# Design review: a minibinder against 73_t:CDS:1 from Racocetra fulgida

Target sequence (possibly one domain of the protein): MANAFPSQLVKRQSSFGSCPAFLDIPKITNVTLIPDPPKANSPLEVKGSANTNDDIVDGMFFVFKIFNGNEKIYSNAIGICDVVTDCPTKVFDFDERYDLKDLPSSYSITVAIGANSSILACGFAQVN

Starting binder: VFHFHFNYGMSLIDFFPEFVAQVANELRKRGGPASKEEQAELRRLYEIQKKEYEAEMAKKAAQ

This is the structural model for those sequences.
């Protein structure tokens, strides 16, 4: 315990929880950011797992967004069934890499699984 | 109480994360989470605004 702190430069670890207003859908909380917190103009690895109640099928996306208040400052979406071999499935183990741009001192991150008309899982973190 | 602003040029896949971000920002401004009653109201507003957004996107696709 005590020796872990001296080796860390980052004072804050991002914590993923439920998306505001959507407590009734599966939460994406098993998310590891590398580095944590993310660094501006640098690569970010986002890895973890999500479980859904309904099947993830072709045409569904893993969505990663960063917002400064209401302003979207980073956006990515990938077709889940394009990167896994076992659709339909209720589990997505993700390990995605993004090349981030500028970041403000405070921002939020949303990850989600879904399509235009339905959201199957959502996770949210505020970075201050 | 809640202030929403949507850019109707974005794709439908973006609408959900945009709504989440705006709700999060409003709750952060007031310094606390939504009550159970407010959660229900926010979900109702989401469904209304999603239907309006979908209708607008359908109109643009038909042009």
């Amino acid at each position: 315990m005590a020796n872990a702190f001296p080796s860390q430069l980052v004072k804050r670890q991002s914590s993923f929880g439920s998306c505001p207003a959507f407590l009734d859908i599966p939460k994406i909380t098993n998310v590891t950011l590398i580095p944590d917190p993310p660094k501006a103009n640098s690569p970010l690895e986002v890895k973890g797992s999500a479980n859904t109640n309904d099947d993830i099928v072709d045409g569904m996306f893993f969505v990663f967004k960063i917002f400064n208040g209401n302003e979207k400052i980073y956006s990515n979406a990938i077709g889940i069934c394009d990167v896994v071999t076992d659709c339909p499935t209720k589990v997505f183990d993700f390990d995605e890499r993004y090349d981030l741009k500028d970041l403000p001192s405070s921002y939020s991150i949303t990850v989600a699984i879904g399509a235009n008309s339905s959201i199957l899982a959502c996770g949210f973190a505020q970075v201050n | 109480v809640f202030h929403f602003h949507f850019n109707y040029g974005m794709s439908l896949i973006d609408f959900f994360p945009e709504f989440v971000a705006q709700v999060a920002n409003e709750l952060r401004k007031r310094g606390g989470p939504a009550s159970k009653e407010e959660q229900a109201e926010l979900r109702r507003l989401y469904e209304i605004q999603k239907k309006e957004y979908e209708a607008e996107m359908a109109k643009k696709a038909a042009q």

All structures and binding outcomes here were computed, not measured.

## 1. P17K, Q22V, L42I

The starting binder served as the first parent. Its P17 lay against target K65 and F67, Q22 against target N70, and L42 against target A21. Checked in silico, the mutant looked like a large downgrade and was dropped. It could not be placed reliably, though a lysine beside target K65 may have caused charge repulsion.

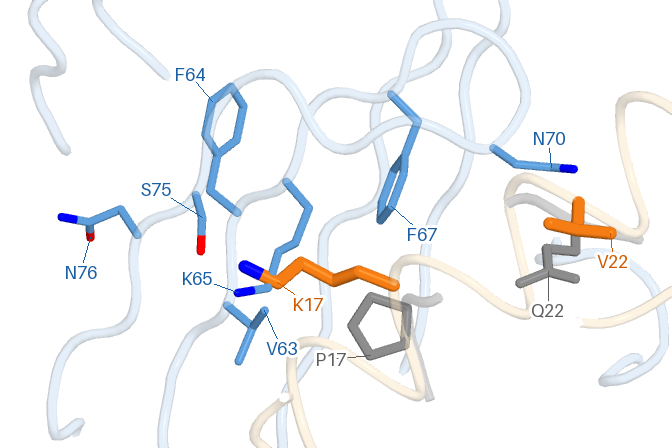
P17K and Q22V overlaid on the parent's pose near target K65, F67 and N70, with old side chains gray, new ones orange and target residues blue. Here and below, any dashes link polar atoms that lie close in one sampled model; the text follows the consensus of the predictions, so the two can differ.

## 2. F16M, A21H, E54S

On helix 1, F16 nestled among target F22, I119 and C122, and binder A21 met target F67; on helix 2, E54 grazed target N116 and S117. The mutations were expected to lower affinity and were set aside. The binding mode was uncertain, but losing an aromatic ring from that hydrophobic cluster plausibly contributed.

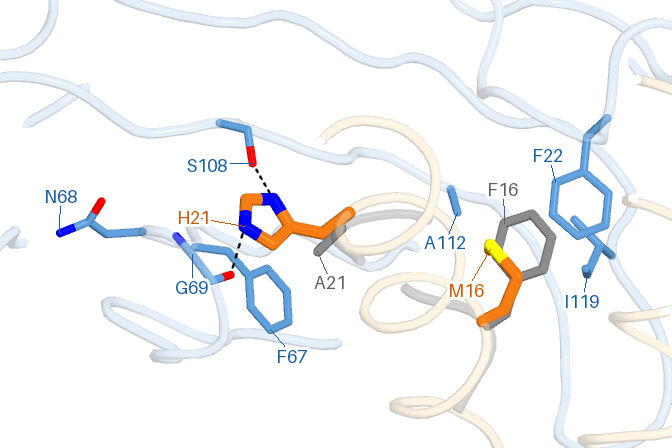
F16M and A21H near target F22, F67 and I119.

## 3. F16H, E18P, Q22L

F16 occupied the cluster around target F22, while E18 and Q22 touched target F67 and N70, respectively. Engineered into the parent, these mutations greatly loosened predicted binding. No dependable complex emerged. Histidine may have been too polar for the cluster, and a second proline directly after P17 may have distorted helix 1.

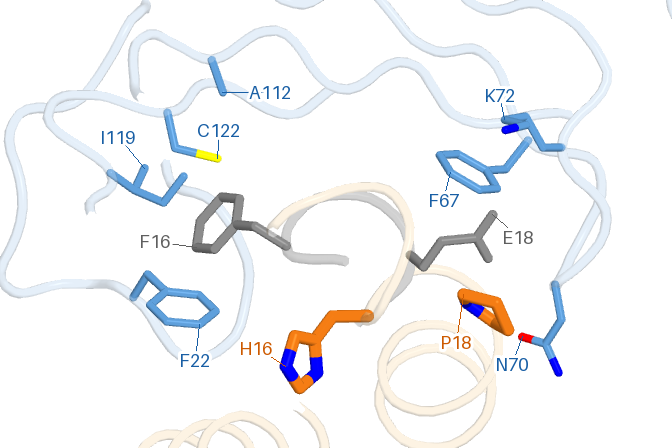
F16H and E18P overlaid on the parent's pose near target F22, F67 and I119.

## 4. F16W, P17Q, Q22R

F16 contacted target F22, I119 and C122, P17 met target K65 and F67, and Q22 met target N70. The mutant registered as a predicted regression from the parent. Its placement was too doubtful to explain why, although tryptophan may have been too bulky at position 16.

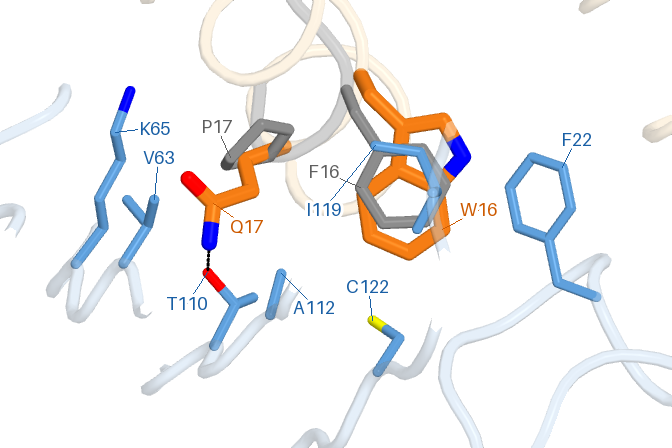
F16W and P17Q near target F22, K65 and I119.

## 5. A21M, L27N, R28M

Binder A21 rested on target F67, while L27 skimmed target P20 and R28 skimmed target G69 and Q126. In silico, this looked like a downgrade. There were no trustworthy new contacts to inspect; one possibility is that the space beside target F67 suited only a small residue.

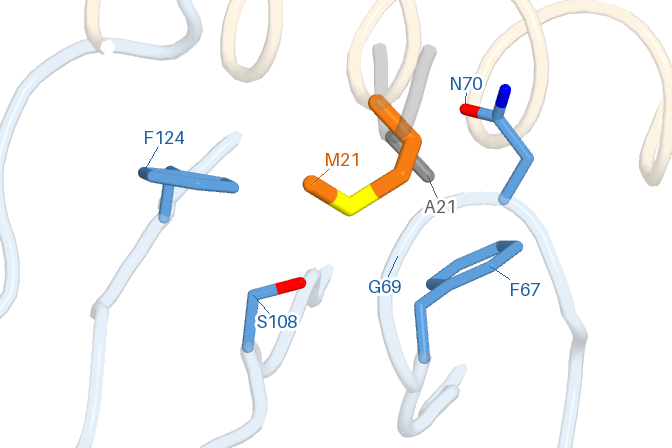
A21M near target F67, G69 and F124.

## 6. I13V, E18P, K50L

I13 sat against target F61 and V63, E18 touched target F67, and K50 hydrogen-bonded to the backbone of target S117. The mutations were expected to lower affinity sharply, and the pose was unresolved. Proline, which lacks the backbone NH that a helix uses, was again a suspect, though it was never tested alone.

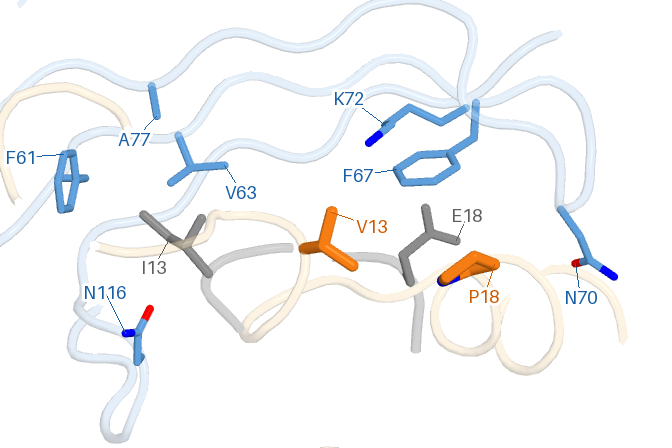
I13V and E18P overlaid on the parent's pose near target F61, V63 and F67.

## 7. N25Q, Q39R, Y46F

N25 touched target G69, and Y46 touched target F22. Q39 lay against target A21 and L23, hydrogen-bonding to the former's backbone. Built into the parent, the mutations loosened modelled binding severely and left no credible pose. The longer, charged arginine may have fitted poorly where glutamine had met the target backbone.

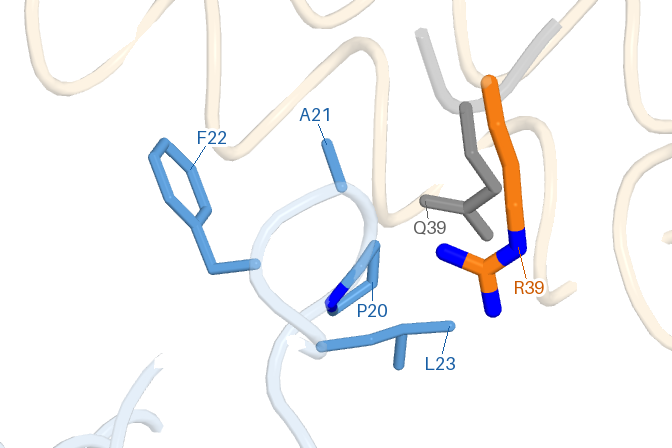
Q39R overlaid on the parent's pose near target A21, F22 and L23.

## 8. L12F, L27D, K50L

The parent was still the starting binder, with L12 touching target N116, L27 grazing target P20, and K50 bonded to the backbone of target S117. The mutant registered as a large predicted improvement and became the parent.

F12 spread across target V63, the stretch from A112 to N116, and I119. L50 kept contact with target S117 without the hydrogen bond, and D27 stayed peripheral. Binder Y8 and I13 gained backbone hydrogen bonds to target N116 and K65, respectively. The ring's broader coverage was the likeliest benefit, although no mutant isolated it.

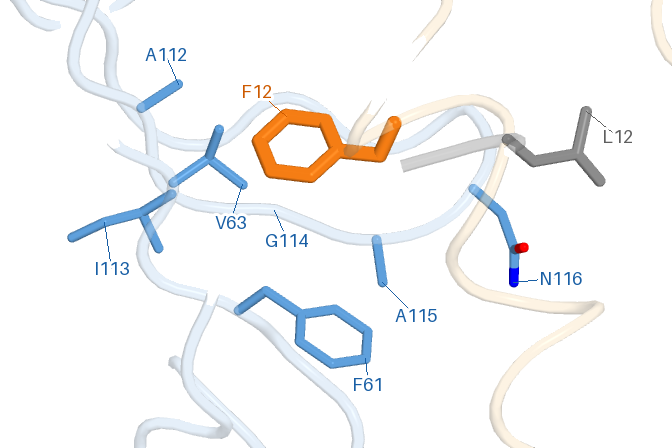
L12F near target V63, A112, G114 and N116, with the old binder overlaid on the new pose.

## 9. Y8H, I13Q, Q22T

Y8, in a loop, made a backbone hydrogen bond to target N116. I13 contacted target F61, A77 and K65, and Q22 brushed target N70. Checked computationally, the mutant looked like a major downgrade. Its pose was unreliable, but a polar amide at position 13 probably suited the nonpolar surface around target F61 poorly.

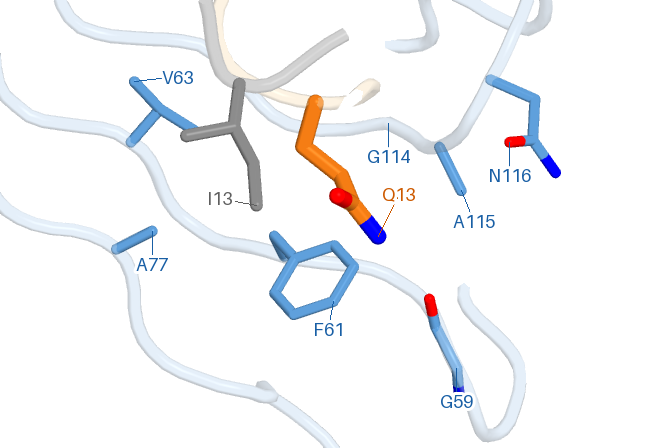
I13Q overlaid on the parent's pose near target F61, V63 and A77.

## 10. R28N, Q39I, L50Y

R28 just reached target Q126, Q39 bonded to the backbone of target A21 and touched target L23, and L50 met target S117. The mutations were expected to leave affinity about intact and were not kept.

I39 lay against target A21 without a hydrogen bond, while binder R43 gained one to that backbone. Y50 bonded to the backbone of target N116 as binder Y8 lost its bond to that residue. These exchanges may have cancelled out.

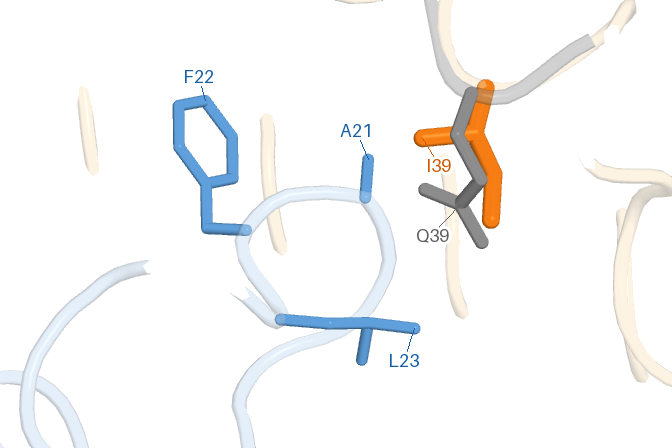
Q39I near target A21, F22 and L23.

## 11. P17A, F19W, A24V

Along helix 1, P17 met target K65 and F67, F19 met target F22, and A24 met target F124. Introduced into the parent, the mutations greatly weakened predicted binding. The complex was poorly defined; enlarging two residues that already touched aromatic rings may have pushed the helix away.

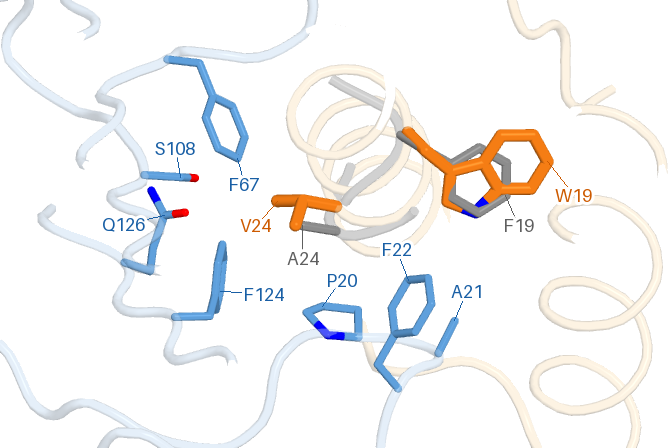
A24V and F19W near target F22 and F124.

## 12. Y8T, I13D, V23F

Y8 bonded to target N116, I13 lay against target F61 and A77, and V23 against target P20 and A21. The computed result was a steep regression from the parent, with no convincing placement. Burying a charge at position 13 or crowding the target loop with phenylalanine could each account for it.

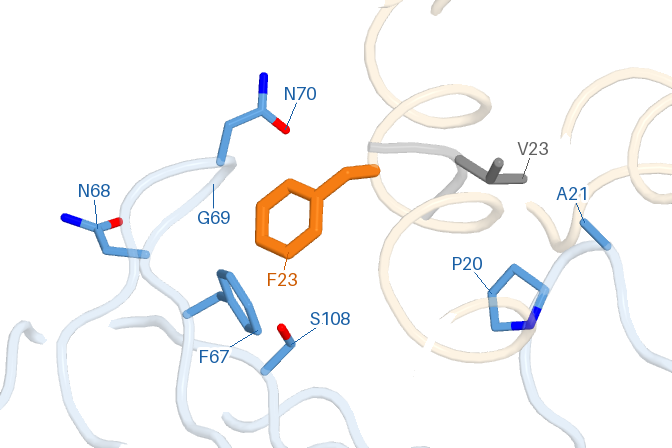
V23F overlaid on the parent's pose, with target P20, A21 and F67.

## 13. P17M, E18Q, R28Q

P17 touched target K65 and F67, E18 also touched target F67, and R28 grazed target Q126. In silico, the mutant looked like an upgrade, and all three mutations were carried forward.

M17 reached across target strand residues V63, K65, T110, V111 and A112. Q18 hydrogen-bonded to the backbone of target N70, and Q28 settled against target Q126. F12 shifted from target V63 and A112 toward S117 and S118. Methionine probably covered surface that proline could not reach, and may also have made the helix more regular.

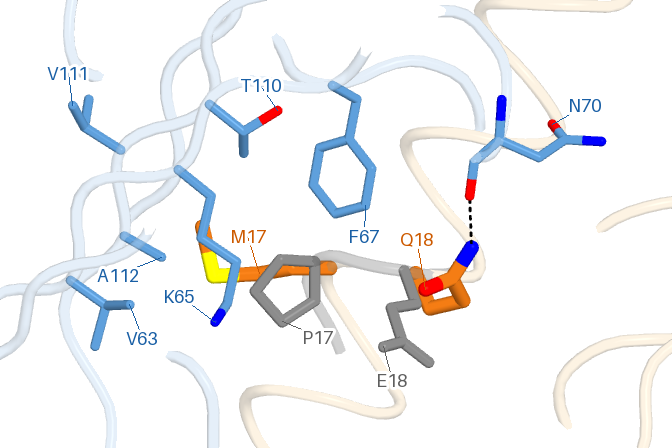
P17M and E18Q near target V63, K65, N70 and A112.

## 14. F16Y, V23I, R43K

F16 sat among target F22, I25, I119 and C122, and V23 touched target P20 and A21. R43 leaned on target F22 and formed a salt bridge with target D24. The mutations were expected to lower affinity greatly and were discarded.

Y16 exchanged target F22 and I25 for A21 and L23, and binder V20 also lost target F22. K43 lacked the salt bridge, while I23 kept valine's partners. A hydroxyl in the hydrophobic cluster, the missing ion pair, or both may have been responsible.

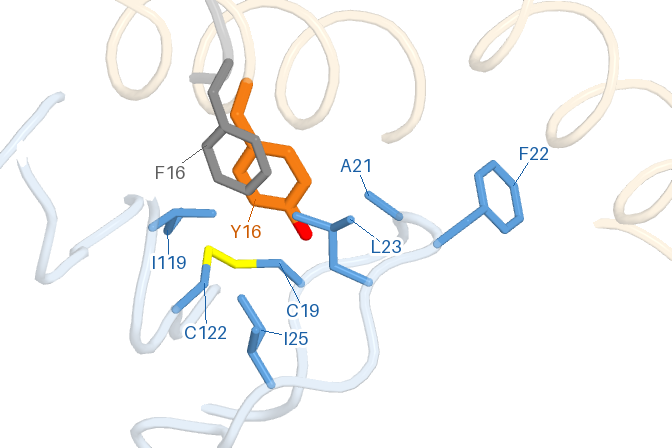
F16Y near target F22, I25, I119 and C122.

## 15. Q22N, N25M, Y46W

Q22 touched target N70, N25 lay along target G69 and N70 with a hydrogen bond to the latter, and Y46 met target F22. Engineered into the parent, the mutations tightened predicted binding, making this the new parent.

M25 kept both neighbours without the hydrogen bond, N22 drew back from target N70, and W46 stayed on target F22. Binder I13, D14 and V20 gained packing against target I119, K65 and F124, respectively. Contacts at the mutated sites did not explain the gain, though larger nonpolar side chains may have seated the binder better.

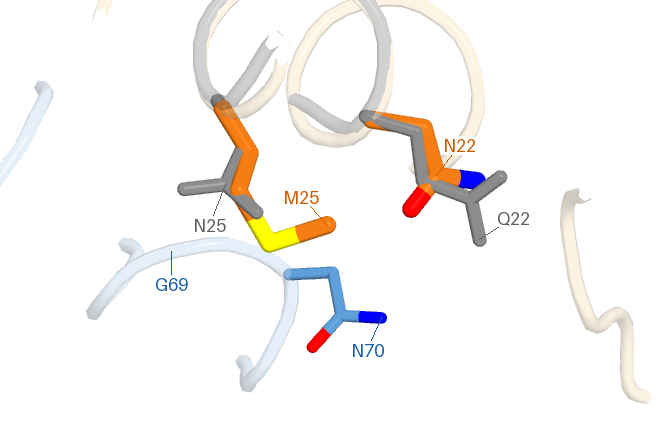
N25M and Q22N near target G69 and N70.

## 16. F12E, M25N, R43K

F12 covered target N116 through I119, M25 touched target G69 and N70, and R43 engaged target A21, F22 and D24. The mutant registered as a predicted regression and was not kept.

E12 bonded to the backbone of target S117 but lost target S118 and I119, and N25 retained only target G69. K43 preserved the salt bridge this time, yet lost arginine's packing and its backbone hydrogen bond to target A21. Reduced packing probably outweighed the new polar contact.

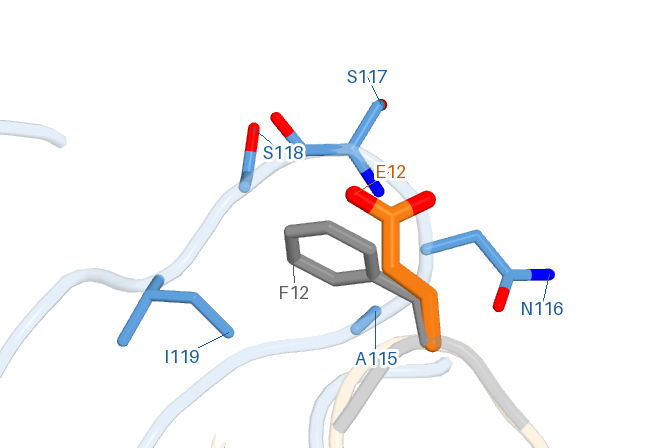
F12E near target N116, S117, S118 and I119.

## 17. F12L, V20D, N22S

F12 lay along target N116 through I119, V20 sat among target C19, F22 and F124, and N22 brushed target N70. Checked in silico, the mutant looked like a severe downgrade and was dropped. No reliable structure resulted. A carboxylate in valine's hydrophobic site was a likely cause, perhaps compounded by losing the ring at position 12.

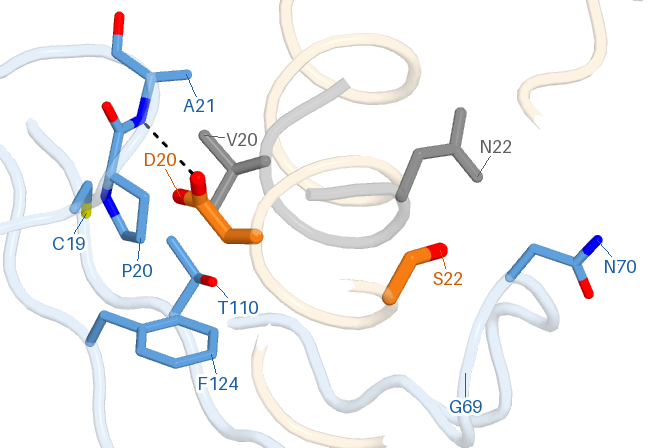
V20D and N22S near target C19, N70 and F124.

## The best design and what the predictions favored

Final binder, from mutant 15: VFHFHFNYGMSFIDFFMQFVANVAMEDQKRGGPASKEEQAELRRLWEIQLKEYEAEMAKKAAQ

It carried L12F, P17M, E18Q, Q22N, N25M, L27D, R28Q, Y46W and K50L. Its interface was modelled with confidence, and it was predicted to bind far better than the starting binder.

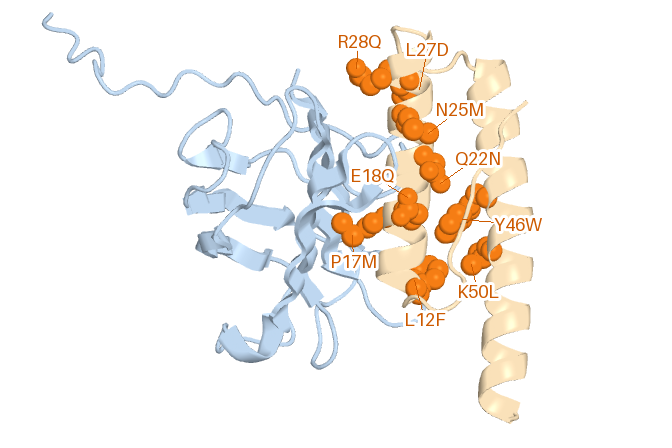
The final complex, with the target pale blue, the binder pale orange and side chains that differ from the start as orange spheres.

Mutations always came in threes, so preferences at single positions remain inferences. The predictions favored a broad hydrophobic face on helix 1: F12 along target N116 through I119, I13 on target F61 and V63, and a long, flexible M17 across the target strands. They also favored keeping F16 and V20 around target F22, with small alanines at binder positions 21 and 24 facing target F67 and F124.

Around that core, the favored design placed aromatic F19 and W46 against target F22, and M25 against target G69 and N70. D14 and R43 formed salt bridges with target K65 and D24, while Q18 and Q28 hydrogen-bonded to target N70 and N128. Binder positions 28, 39 and 50 tolerated some variation.

The predictions disfavored mutants with polar or charged residues at binder positions 12, 13 or 20, any tested replacement of F16, proline at 18, extra bulk at 21 or 24, or lysine in place of R43.